The target was a cysteine-rich CPCC domain-containing protein from Bacillota.

Target sequence: MKYTCPCCGYKTLDEKPPGTYDICEICFWEDDGYQYEHPDEDGANYVSFREAQQNFKKFGAKGEKSLQYVRKPNKSDIKGPNWKPLE

Starting antibody Fv, numbered sequentially along each chain: VH: QVQLQQSGPRLVRPSQTLSLTCAISGDSVSNSHALWSWIRQSPSRGLEWLGRTRYYSKWHNDYAVSVKSRITVNPDTSRNQFTLQLNSVTPEDTALYYCARAYREEDTPVSALDYWGQGTLVTVSS VL: QSALTQPASVSGSPGQSITISCTGTSSDAKYRNYVSWYQQHPDKAPKVLLYEVNKRPSGVSSRFSGSKSGNTASLTISGLQAEDQADYHCSSFMSGTRWVFGGGTKLTVL

Co-folded model of the target and the binder:
Amino acid sequence: MKYTCPCCGYKTLDEKPPGTYDICEICFWEDDGYQYEHPDEDGANYVSFREAQQNFKKFGAKGEKSLQYVRKPNKSDIKGPNWKPLE
Amino acid sequence: QVQLQQSGPRLVRPSQTLSLTCAISGDSVSNSHALWSWIRQSPSRGLEWLGRTRYYSKWHNDYAVSVKSRITVNPDTSRNQFTLQLNSVTPEDTALYYCARAYREEDTPVSALDYWGQGTLVTVSS
Amino acid sequence: QSALTQPASVSGSPGQSITISCTGTSSDAKYRNYVSWYQQHPDKAPKVLLYEVNKRPSGVSSRFSGSKSGNTASLTISGLQAEDQADYHCSSFMSGTRWVFGGGTKLTVL
């Protein structure tokens, strides 16, 4: 069973976020529970949760150096039905 | 050049707290790219990662599930070192204990454990 | 709880090439690009040989190389030398910073 990545919204995580430190293979977001609760602060990801969402929308990963480690979503990938980006 | 020097007692009695220290030279314990880690090795379990401490805006700790109820890893910026405390030890905690550094560049995976302490054999016995 | 599986031992003669395997389960596939290899001589701490499957830190001989196929990573040692006789450990992650290690492989140089 896959769980929704808080950053990109795709079901890629093997454990239920937040706070698992699992890495999303689509956007490279590392599930840091501190950053989930403090979306404008740095943490395990060198960008904030809010910035990571914006970066994914812009160029497809949490940060530019992560681009070489991610894959693009394909037609078999499922978005979480209740996922919403940060305001 | 980074060097990690371990210290601490080699014999600990059951139910007591195992405490080890890792002194760092050539790097800072508050280096935001470093994960300051403890690993142990025994014939029956091989190499076993125990936990780490890391500074990025604040201190962040993570521990292996097998020990998380008993373990604390504490940084000490004034002495440039970090410690392992493992409470309520049993003979099963007898092992060779290592401190080590894992390095991570921004937005990339954690690299290898690139610097290791010399090891401290800790025996838990009455 | 999935462990990385290594053969318990391998052997080779000086000058030959040998390969040590490190196999995870299918649930570990997402971390297959983050396999590291360590060499450990008796009574010494492990020393990193490779990370991210095939990257060599500065100072590590090009005789050590890495590859992957599916859920299996491989360490290849070419031009085998007597000093290569050691234990070899693979490692990866259970989550982004929680290391997991294989059981280790004893290499004997005959």
């Amino acid at each position: 069973m896959k769980y929704t990545c808080p950053c990109c919204g795709y079901k890629t995580l093997d454990e239920k976020p937040p706070g698992t430190y699992d890495i999303c293979e689509i956007c490279f977001w590392e599930d840091d529970g501190y950053q989930y609760e403090h979306p404008d602060e740095d943490g395990a990801n060198y960008v904030s949760f809010r910035e990571a969402q914006q970066n994914f929308k812009k160029f497809g990963a949490k940060g530019e150096k992560s681009l070489q480690y991610v894959r693009k979503p394909n037609k078999s990938d499922i978005k979480g039905p209740n996922w919403k980006p940060l305001e | 050049q980074v060097q990690l020097q371990q210290s601490g007692p080699r014999l600990v009695r059951p139910s007591q707290t195992l405490s080890l220290t890792c002194a760092i030279s050539g790097d800072s314990v508050s280096n935001s790219h470093a994960l300051w880690s403890w690993i142990r090795q025994s014939p029956s379990r091989g190499l076993e990662w125990l936990g780490r401490t890391r500074y990025y805006s604040k201190w962040h700790n993570d521990y292996a599930v097998s020990v998380k109820s008993r373990i604390t890893v504490n940084p000490d910026t004034s002495r440039n070192q970090f410690t392992l405390q493992l409470n309520s030890v049993t003979p099963e905690d007898t092992a060779l204990y290592y401190c080590a550094r894992a390095y991570r560049e921004e937005d990339t995976p954690v690299s290898a454990l690139d610097y290791w302490g010399q090891g401290t054999l800790v025996t838990v016995s009455s | 709880q999935s462990a990385l599986t290594q053969p318990a031992s391998v052997s080779g003669s000086p000058g030959q090439s040998i390969t040590i395997s490190c196999t995870g389960t299918s649930s570990d596939a997402k971390y297959r690009n983050y396999v590291s290899w360590y060499q450990q001589h008796p009574d010494k701490a492990p020393k990193v040989l490779l990370y991210e499957v095939n990257k060599r830190p500065s100072g590590v001989s090009s005789r050590f190389s890495g590859s992957k196929s599916g859920n299996t990573a491989s360490l290849t040692i070419s031009g085998l030398q007597a000093e290569d006789q050691a234990d070899y450990h693979c490692s990866s992650f259970m989550s982004g910073t929680r290391w997991v290690f294989g059981g280790g492989t004893k290499l004997t140089v005959l």

All structures and effects on binding came from prediction, so they are plausible estimates and were not measured.

## Variant 1

The heavy chain (H:) received H:E106->V and H:D107->F. H:E106 had rested against Y46 of the target, whose residues carry no prefix, while H:D107 had touched K65 and hydrogen-bonded through its backbone to S66. If both mutations were introduced, the prediction ran, binding would stay about the same. Those contacts survived, and H:F107 also reached V47, K62 and G63, but covering more surface apparently brought no net benefit. The starting design remained the incumbent, the best design so far.

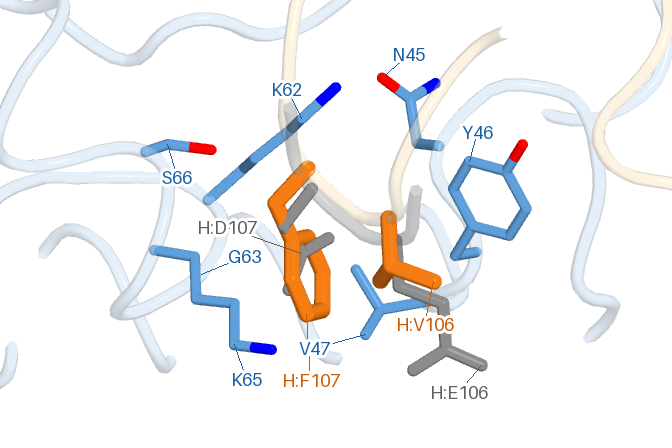
H:D107->F and H:E106->V, with old side chains in gray, new ones in orange, and target residues including Y46, K62, K65 and S66 in blue. These views use one predicted model apiece and draw its polar contacts as dashes; the description keeps to bonds found in a majority of the models.

## Variant 2

H:S32->L was paired with L:K55->F in the light chain (L:). The old residues had only grazed Y46 and Y69, respectively. Predicted binding held steady versus the incumbent. The backbone of H:L32 hydrogen-bonded to Y46, while L:F55 found no lasting contact. Gains elsewhere, including a salt bridge from H:E106 to K65, may have been offset by lost light-chain hydrogen bonds to T12 and D22.

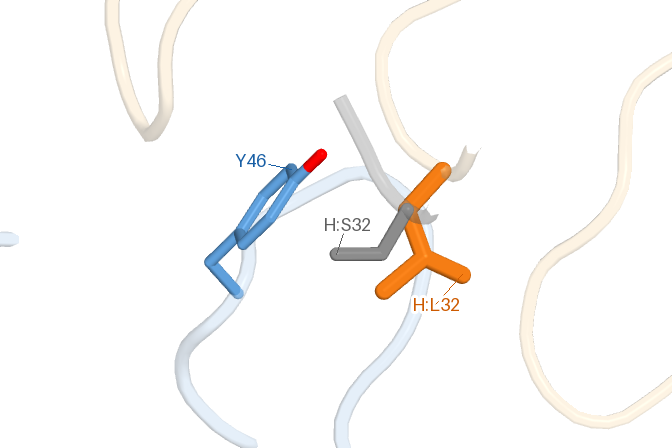
H:S32->L beside target Y46.

## Variant 3

H:D107->G removed the side chain that had lain against K65. With this mutation introduced, predicted affinity rose sharply, and the variant became the incumbent. Glycine kept the backbone hydrogen bond to S66, H:E106 settled against K65, and H:Y56 exchanged its contact with Y46 for a hydrogen bond to D32. Phenylalanine had also removed the charge in variant 1, without a gain for that pair, so glycine's small size or backbone freedom probably helped the CDR-H3 loop fit.

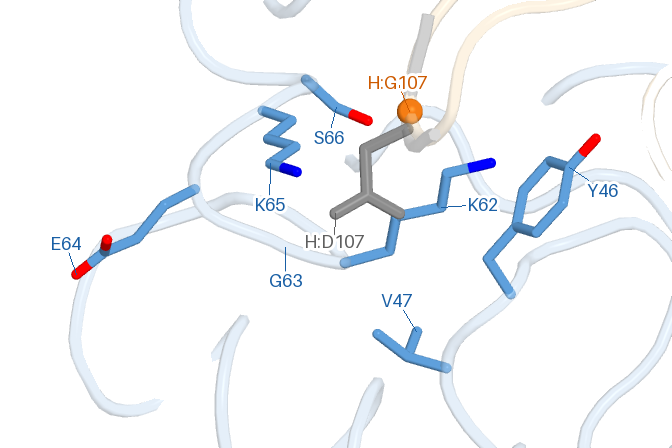
H:D107->G near target Y46, V47 and K62 through S66.

## Variant 4

H:R104->Y was combined with L:G96->Y. The arginine had formed a salt bridge with E30 and hydrogen bonds to Y46 and the A44 backbone; the glycine had bonded to Y21, backbone to backbone. Relative to the incumbent, the pair made a far poorer predicted binder. H:Y104 kept only the A44 bond, leaving E30 to H:R54, and L:Y96 lay against I23 without the Y21 bond. Either the lost charge or the disturbed backbone pairing could have been responsible.

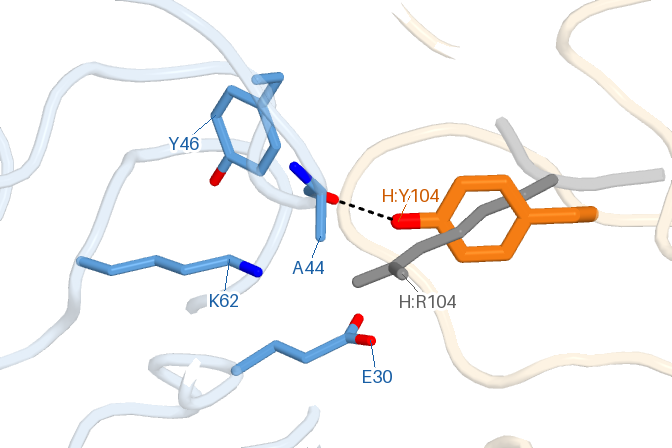
H:R104->Y among target E30, A44, Y46 and K62.

## Variant 5

L:F93->Y added a hydroxyl to a CDR-L3 residue that had no stable contact with the target. If it was introduced, binding was expected to weaken greatly. The tyrosine made no stable contact either, but H:H33 and H:R54 lost their hydrogen bonds to Y46. The effect was presumably indirect, perhaps because the polar group disturbed packing beneath the loops.

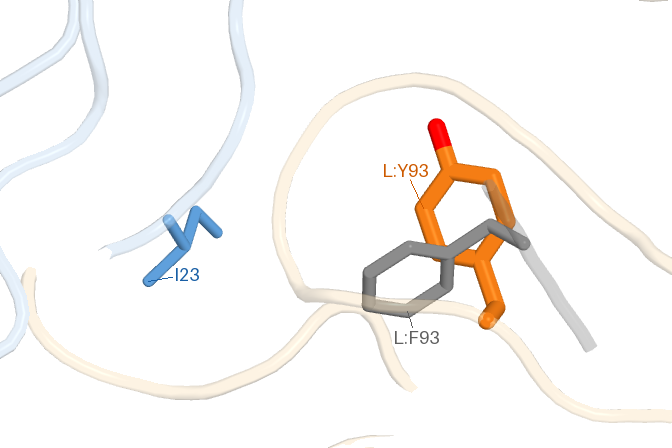
L:F93->Y with target I23.

## Variant 6

L:K30->A and L:Y34->V both altered CDR-L1. The lysine had formed salt bridges with D14 and D22 and hydrogen bonds to the T12 and I23 backbones, while the tyrosine had leaned on F28. Modelled binding deteriorated severely versus the incumbent. Neither replacement held a contact, and the binder shifted on the target. A site lined with carboxylates and backbone carbonyls suits lysine's ammonium group, so emptying it was probably costly, although the lost aromatic contact may have contributed.

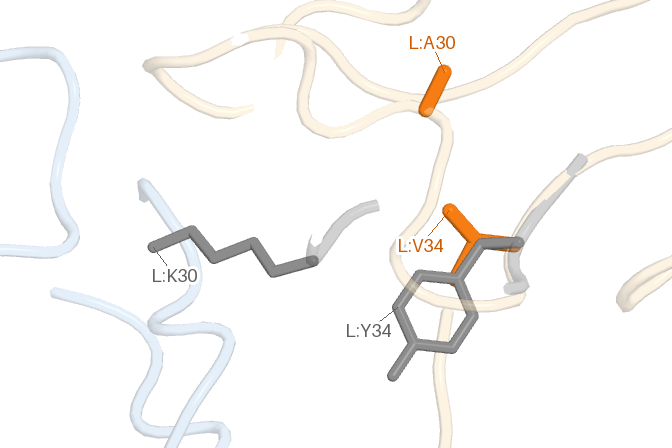
L:K30->A and L:Y34->V, with the old binder laid onto the new pose and no target residue near enough to draw.

## Variant 7

H:R104->K changed the residue facing E30, A44 and Y46 while conserving its charge. With lysine introduced, computed affinity held steady, and the incumbent stayed. Lysine preserved the E30 salt bridge, the bond to the A44 backbone and the packing against Y46. This suggested that a long cationic side chain sufficed, without arginine's particular shape.

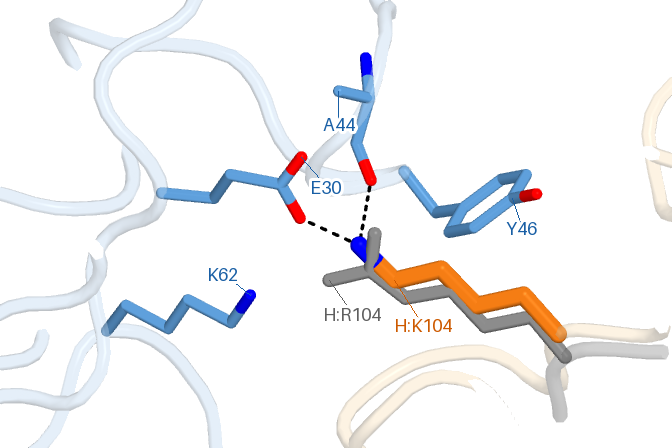
H:R104->K among target E30, A44, Y46 and K62.

## Variant 8

H:S57->M enlarged a CDR-H2 residue that had just brushed Y34 and E41. Relative to the incumbent, it made the Fv a much poorer predicted binder. Methionine only skimmed E41 and D42, while neighboring H:Y56 left D32 and A44 for D42. The long hydrophobic side chain probably suited this acidic edge badly and displaced the loop.

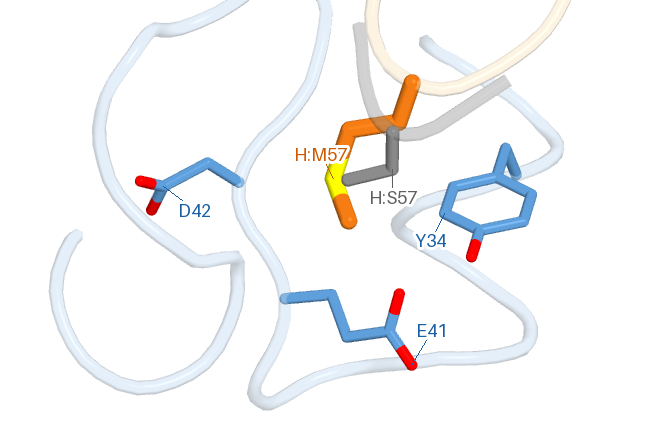
H:S57->M near target Y34, E41 and D42.

## Variant 9

H:E106->D accompanied L:T97->A. The glutamate had lain against Y46 and K65, forming a salt bridge with the latter; the threonine had scarcely reached E30. If both were introduced, binding was predicted to weaken. H:D106 retained the Y46 contact and the salt bridge, L:A97 grazed Y21, and H:H33 and H:R54 let go of Y46. These contacts did not establish which mutation was costly.

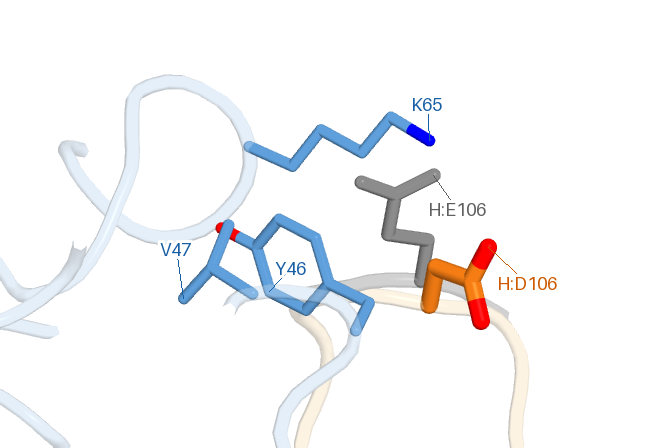
H:E106->D beside target Y46, V47 and K65.

## Variant 10

H:E106->D, at the position touching Y46 and K65, was next paired with L:F93->L, where phenylalanine had no lasting target contact. Predicted binding improved over the incumbent, and both mutations were carried forward. Aspartate behaved as in variant 9, and the same Y46 contacts disappeared, so their loss could not explain the opposite outcomes. The difference lay in the light-chain mutations. L:L93 still did not engage the target, but a smaller nonpolar residue may have supported the loops better than phenylalanine or tyrosine.

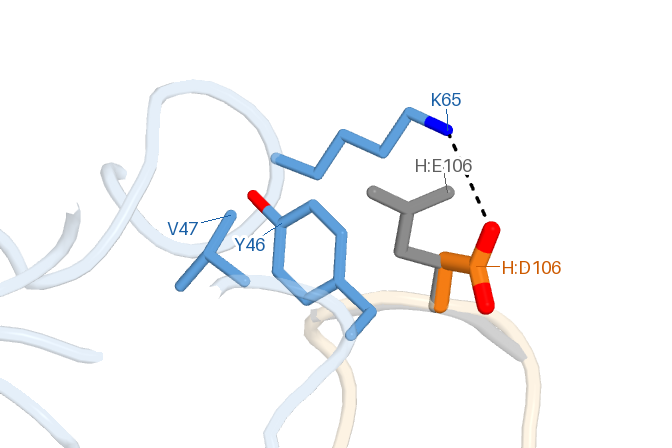
H:E106->D in this variant, with target Y46, V47 and K65.

## Variant 11

H:R52->V and H:R54->V replaced CDR-H2 arginines that by then made only glancing contact, the former with Y21 and the latter with G43 and A44. With the valines introduced, predicted affinity rose, and this variant became the incumbent. Neither valine held on to the target. However, H:H60 traded its contact with Y34 for a hydrogen bond to Y21, and L:R98 gained a salt bridge to E15, while H:Y56 left D32. Removing bulky, unpaired charges may have let the surrounding loops settle more favorably.

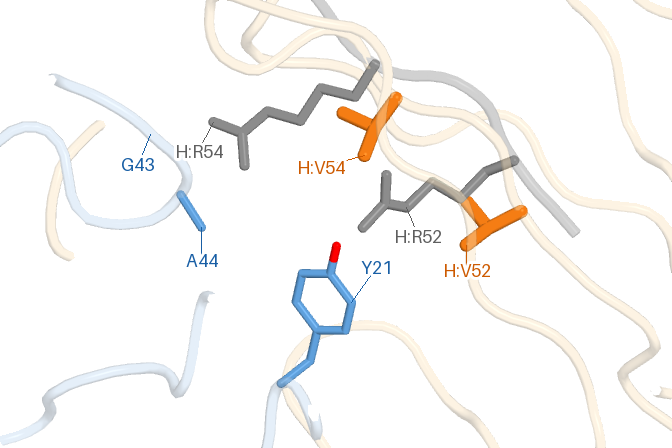
H:R52->V and H:R54->V with target Y21, G43 and A44.

## Variant 12

L:K30->A was joined by L:G96->R. The lysine had engaged T12, D14, D22, I23 and E25, and the glycine had paired with the Y21 backbone. Relative to the incumbent, the result was a far poorer binder in the prediction. It could not be placed reliably on the target, so its contacts were unknown. Both positions had also changed in earlier large losses, consistent with anchoring roles, though neither was tested alone.

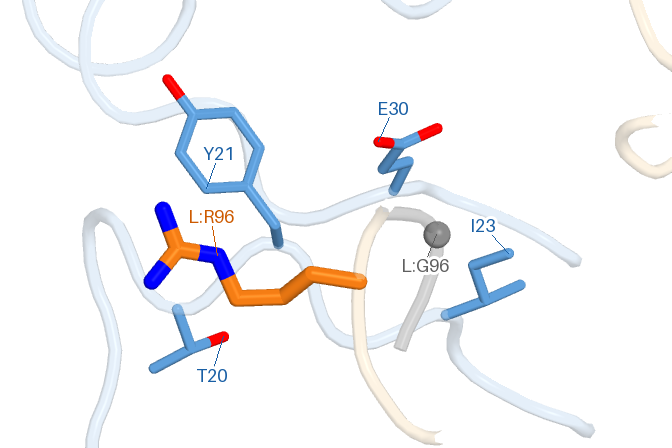
L:G96->R with target T20, Y21, I23 and E30.

## Variant 13

H:R104->W and H:T108->I changed the arginine bonded to E30 and A44 and the threonine resting on Y69. If these were introduced, binding was expected to weaken. Isoleucine still lay against Y69, but tryptophan merely brushed A44, and H:D62 lost contact with Y21. The missing salt bridge was the likeliest cause, given the tolerance for lysine, although a cost from isoleucine could not be excluded.

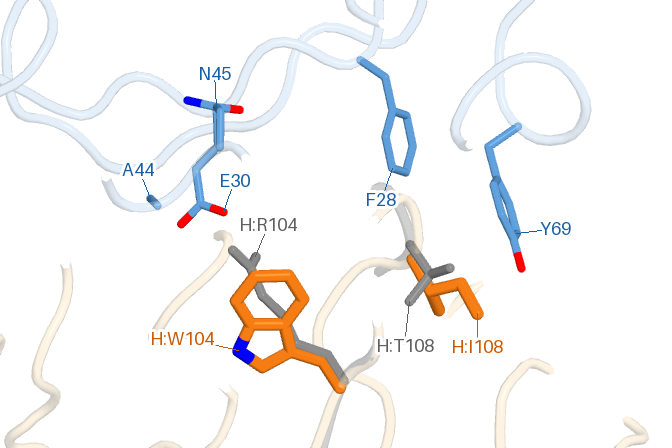
H:R104->W and H:T108->I among target F28, E30, A44, N45 and Y69.

## Variant 14

L:S95->G removed a small CDR-L3 side chain that had sat against Y21. Computed binding deteriorated versus the incumbent. Glycine made only faint contact with Y21, D22 and I23. The loss probably reflected reduced packing, and perhaps extra flexibility beside the backbone bond made by L:G96.

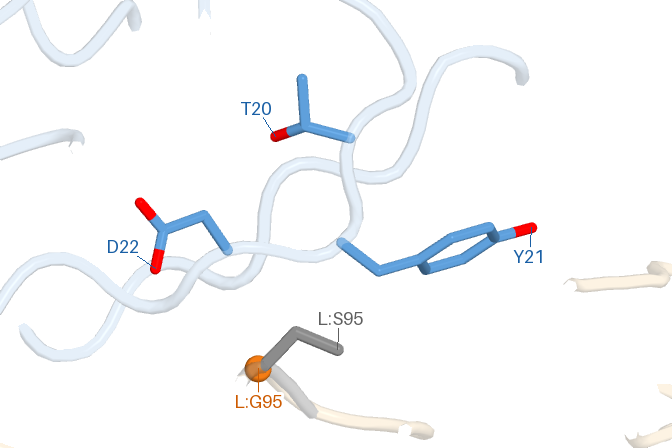
L:S95->G beside target T20, Y21 and D22.

## Variant 15

L:R32->I and L:R98->M replaced one arginine with no regular target partner and another that was paired with E15. With both introduced, predicted affinity fell. Neither new residue engaged the target, and L:K30 lost its contact with E25. Methionine could not replace the E15 salt bridge, which offered the simplest explanation, though the pair also reduced the positive charge available to an acidic surface.

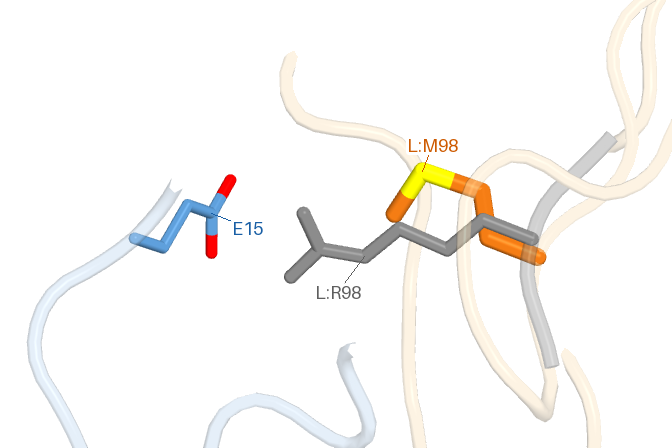
L:R98->M with target E15.

## Variant 16

H:R104->L was combined with L:Y31->I. The arginine had held E30 and A44, while the tyrosine had lain against I23 and hydrogen-bonded to its backbone and to D22. Relative to the incumbent, these mutations made a much poorer predicted binder. No dependable bound arrangement emerged. Aliphatic side chains could supply none of those polar bonds, so both chains plausibly lost their grip at once.

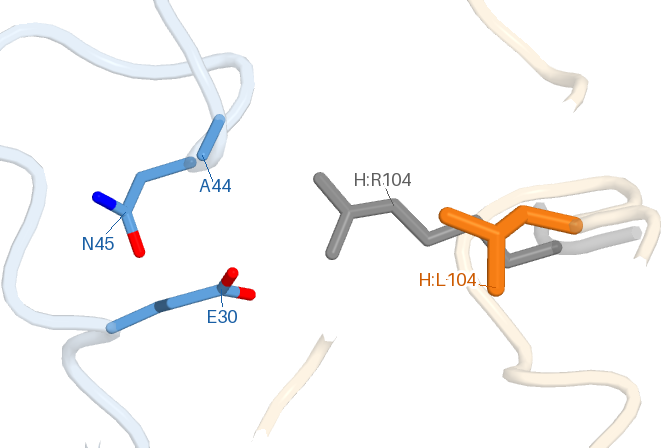
H:R104->L, with the variant laid onto the earlier design's pose beside target E30, A44 and N45.

## Variant 17

H:T108->S took a methyl group from the residue resting on Y69. If it was introduced, binding was predicted to stay about the same, so the incumbent was retained. Serine kept the contact and added a hydrogen bond to Y69, suggesting that either small hydroxyl-bearing residue could serve.

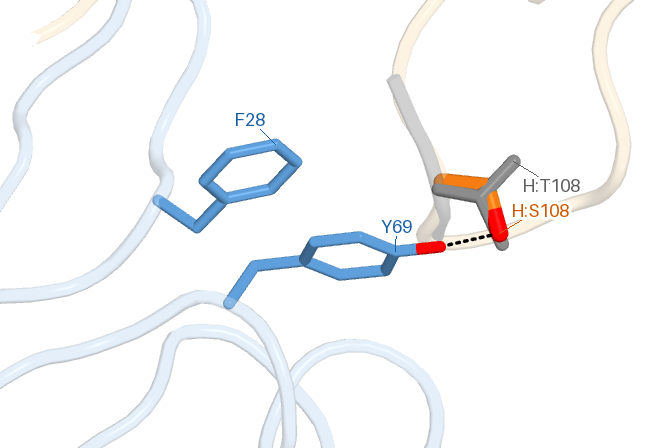
H:T108->S beside target F28 and Y69.

## The final design and the target's preferences

The best design was variant 11, predicted to bind far better than the start and with a confidently modelled interface. It carried H:R52->V, H:R54->V, H:E106->D, H:D107->G and L:F93->L.

Final sequence: VH: QVQLQQSGPRLVRPSQTLSLTCAISGDSVSNSHALWSWIRQSPSRGLEWLGVTVYYSKWHNDYAVSVKSRITVNPDTSRNQFTLQLNSVTPEDTALYYCARAYREDGTPVSALDYWGQGTLVTVSS VL: QSALTQPASVSGSPGQSITISCTGTSSDAKYRNYVSWYQQHPDKAPKVLLYEVNKRPSGVSSRFSGSKSGNTASLTISGLQAEDQADYHCSSLMSGTRWVFGGGTKLTVL

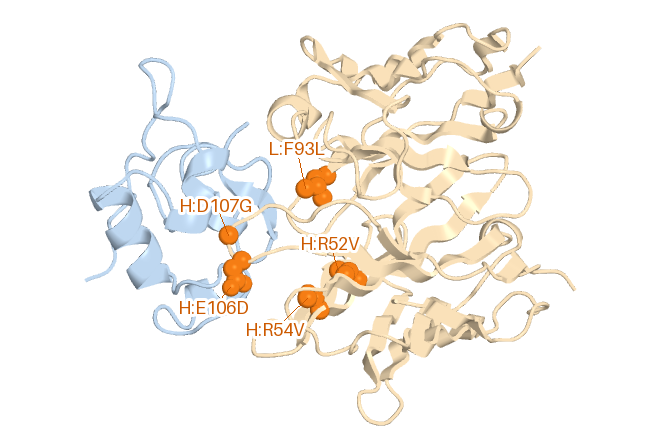
The final complex, with the target in pale blue, the binder in pale orange and side chains that differ from the start as orange spheres.

The predictions favored positive charges placed where the target offered acidic partners: L:K30 at D14 and D22, arginine or lysine at H:104 for E30, and L:R98 at E15. Along the target's Y21 to I23 strand, they favored the hydrogen-bonding aromatic L:Y31, the small L:S95 and the backbone pairing of L:G96, with H:H60 also bonding to Y21. CDR-H3 suited an acidic residue at H:106 beside K65, threonine or serine at H:108 against Y69, and especially glycine at H:107, the only mutation to give a large predicted gain alone. H:P109 covered F28 and Y69 but was never varied.

Away from the direct contacts, the predictions favored modest nonpolar residues: valines at H:52 and H:54, tested together, and leucine at L:93, tested with H:D106. They disfavored methionine at H:57, tyrosine at L:93 and glycine at L:95, as well as every combination that removed the charge at L:30, L:98 or H:104 or enlarged L:G96.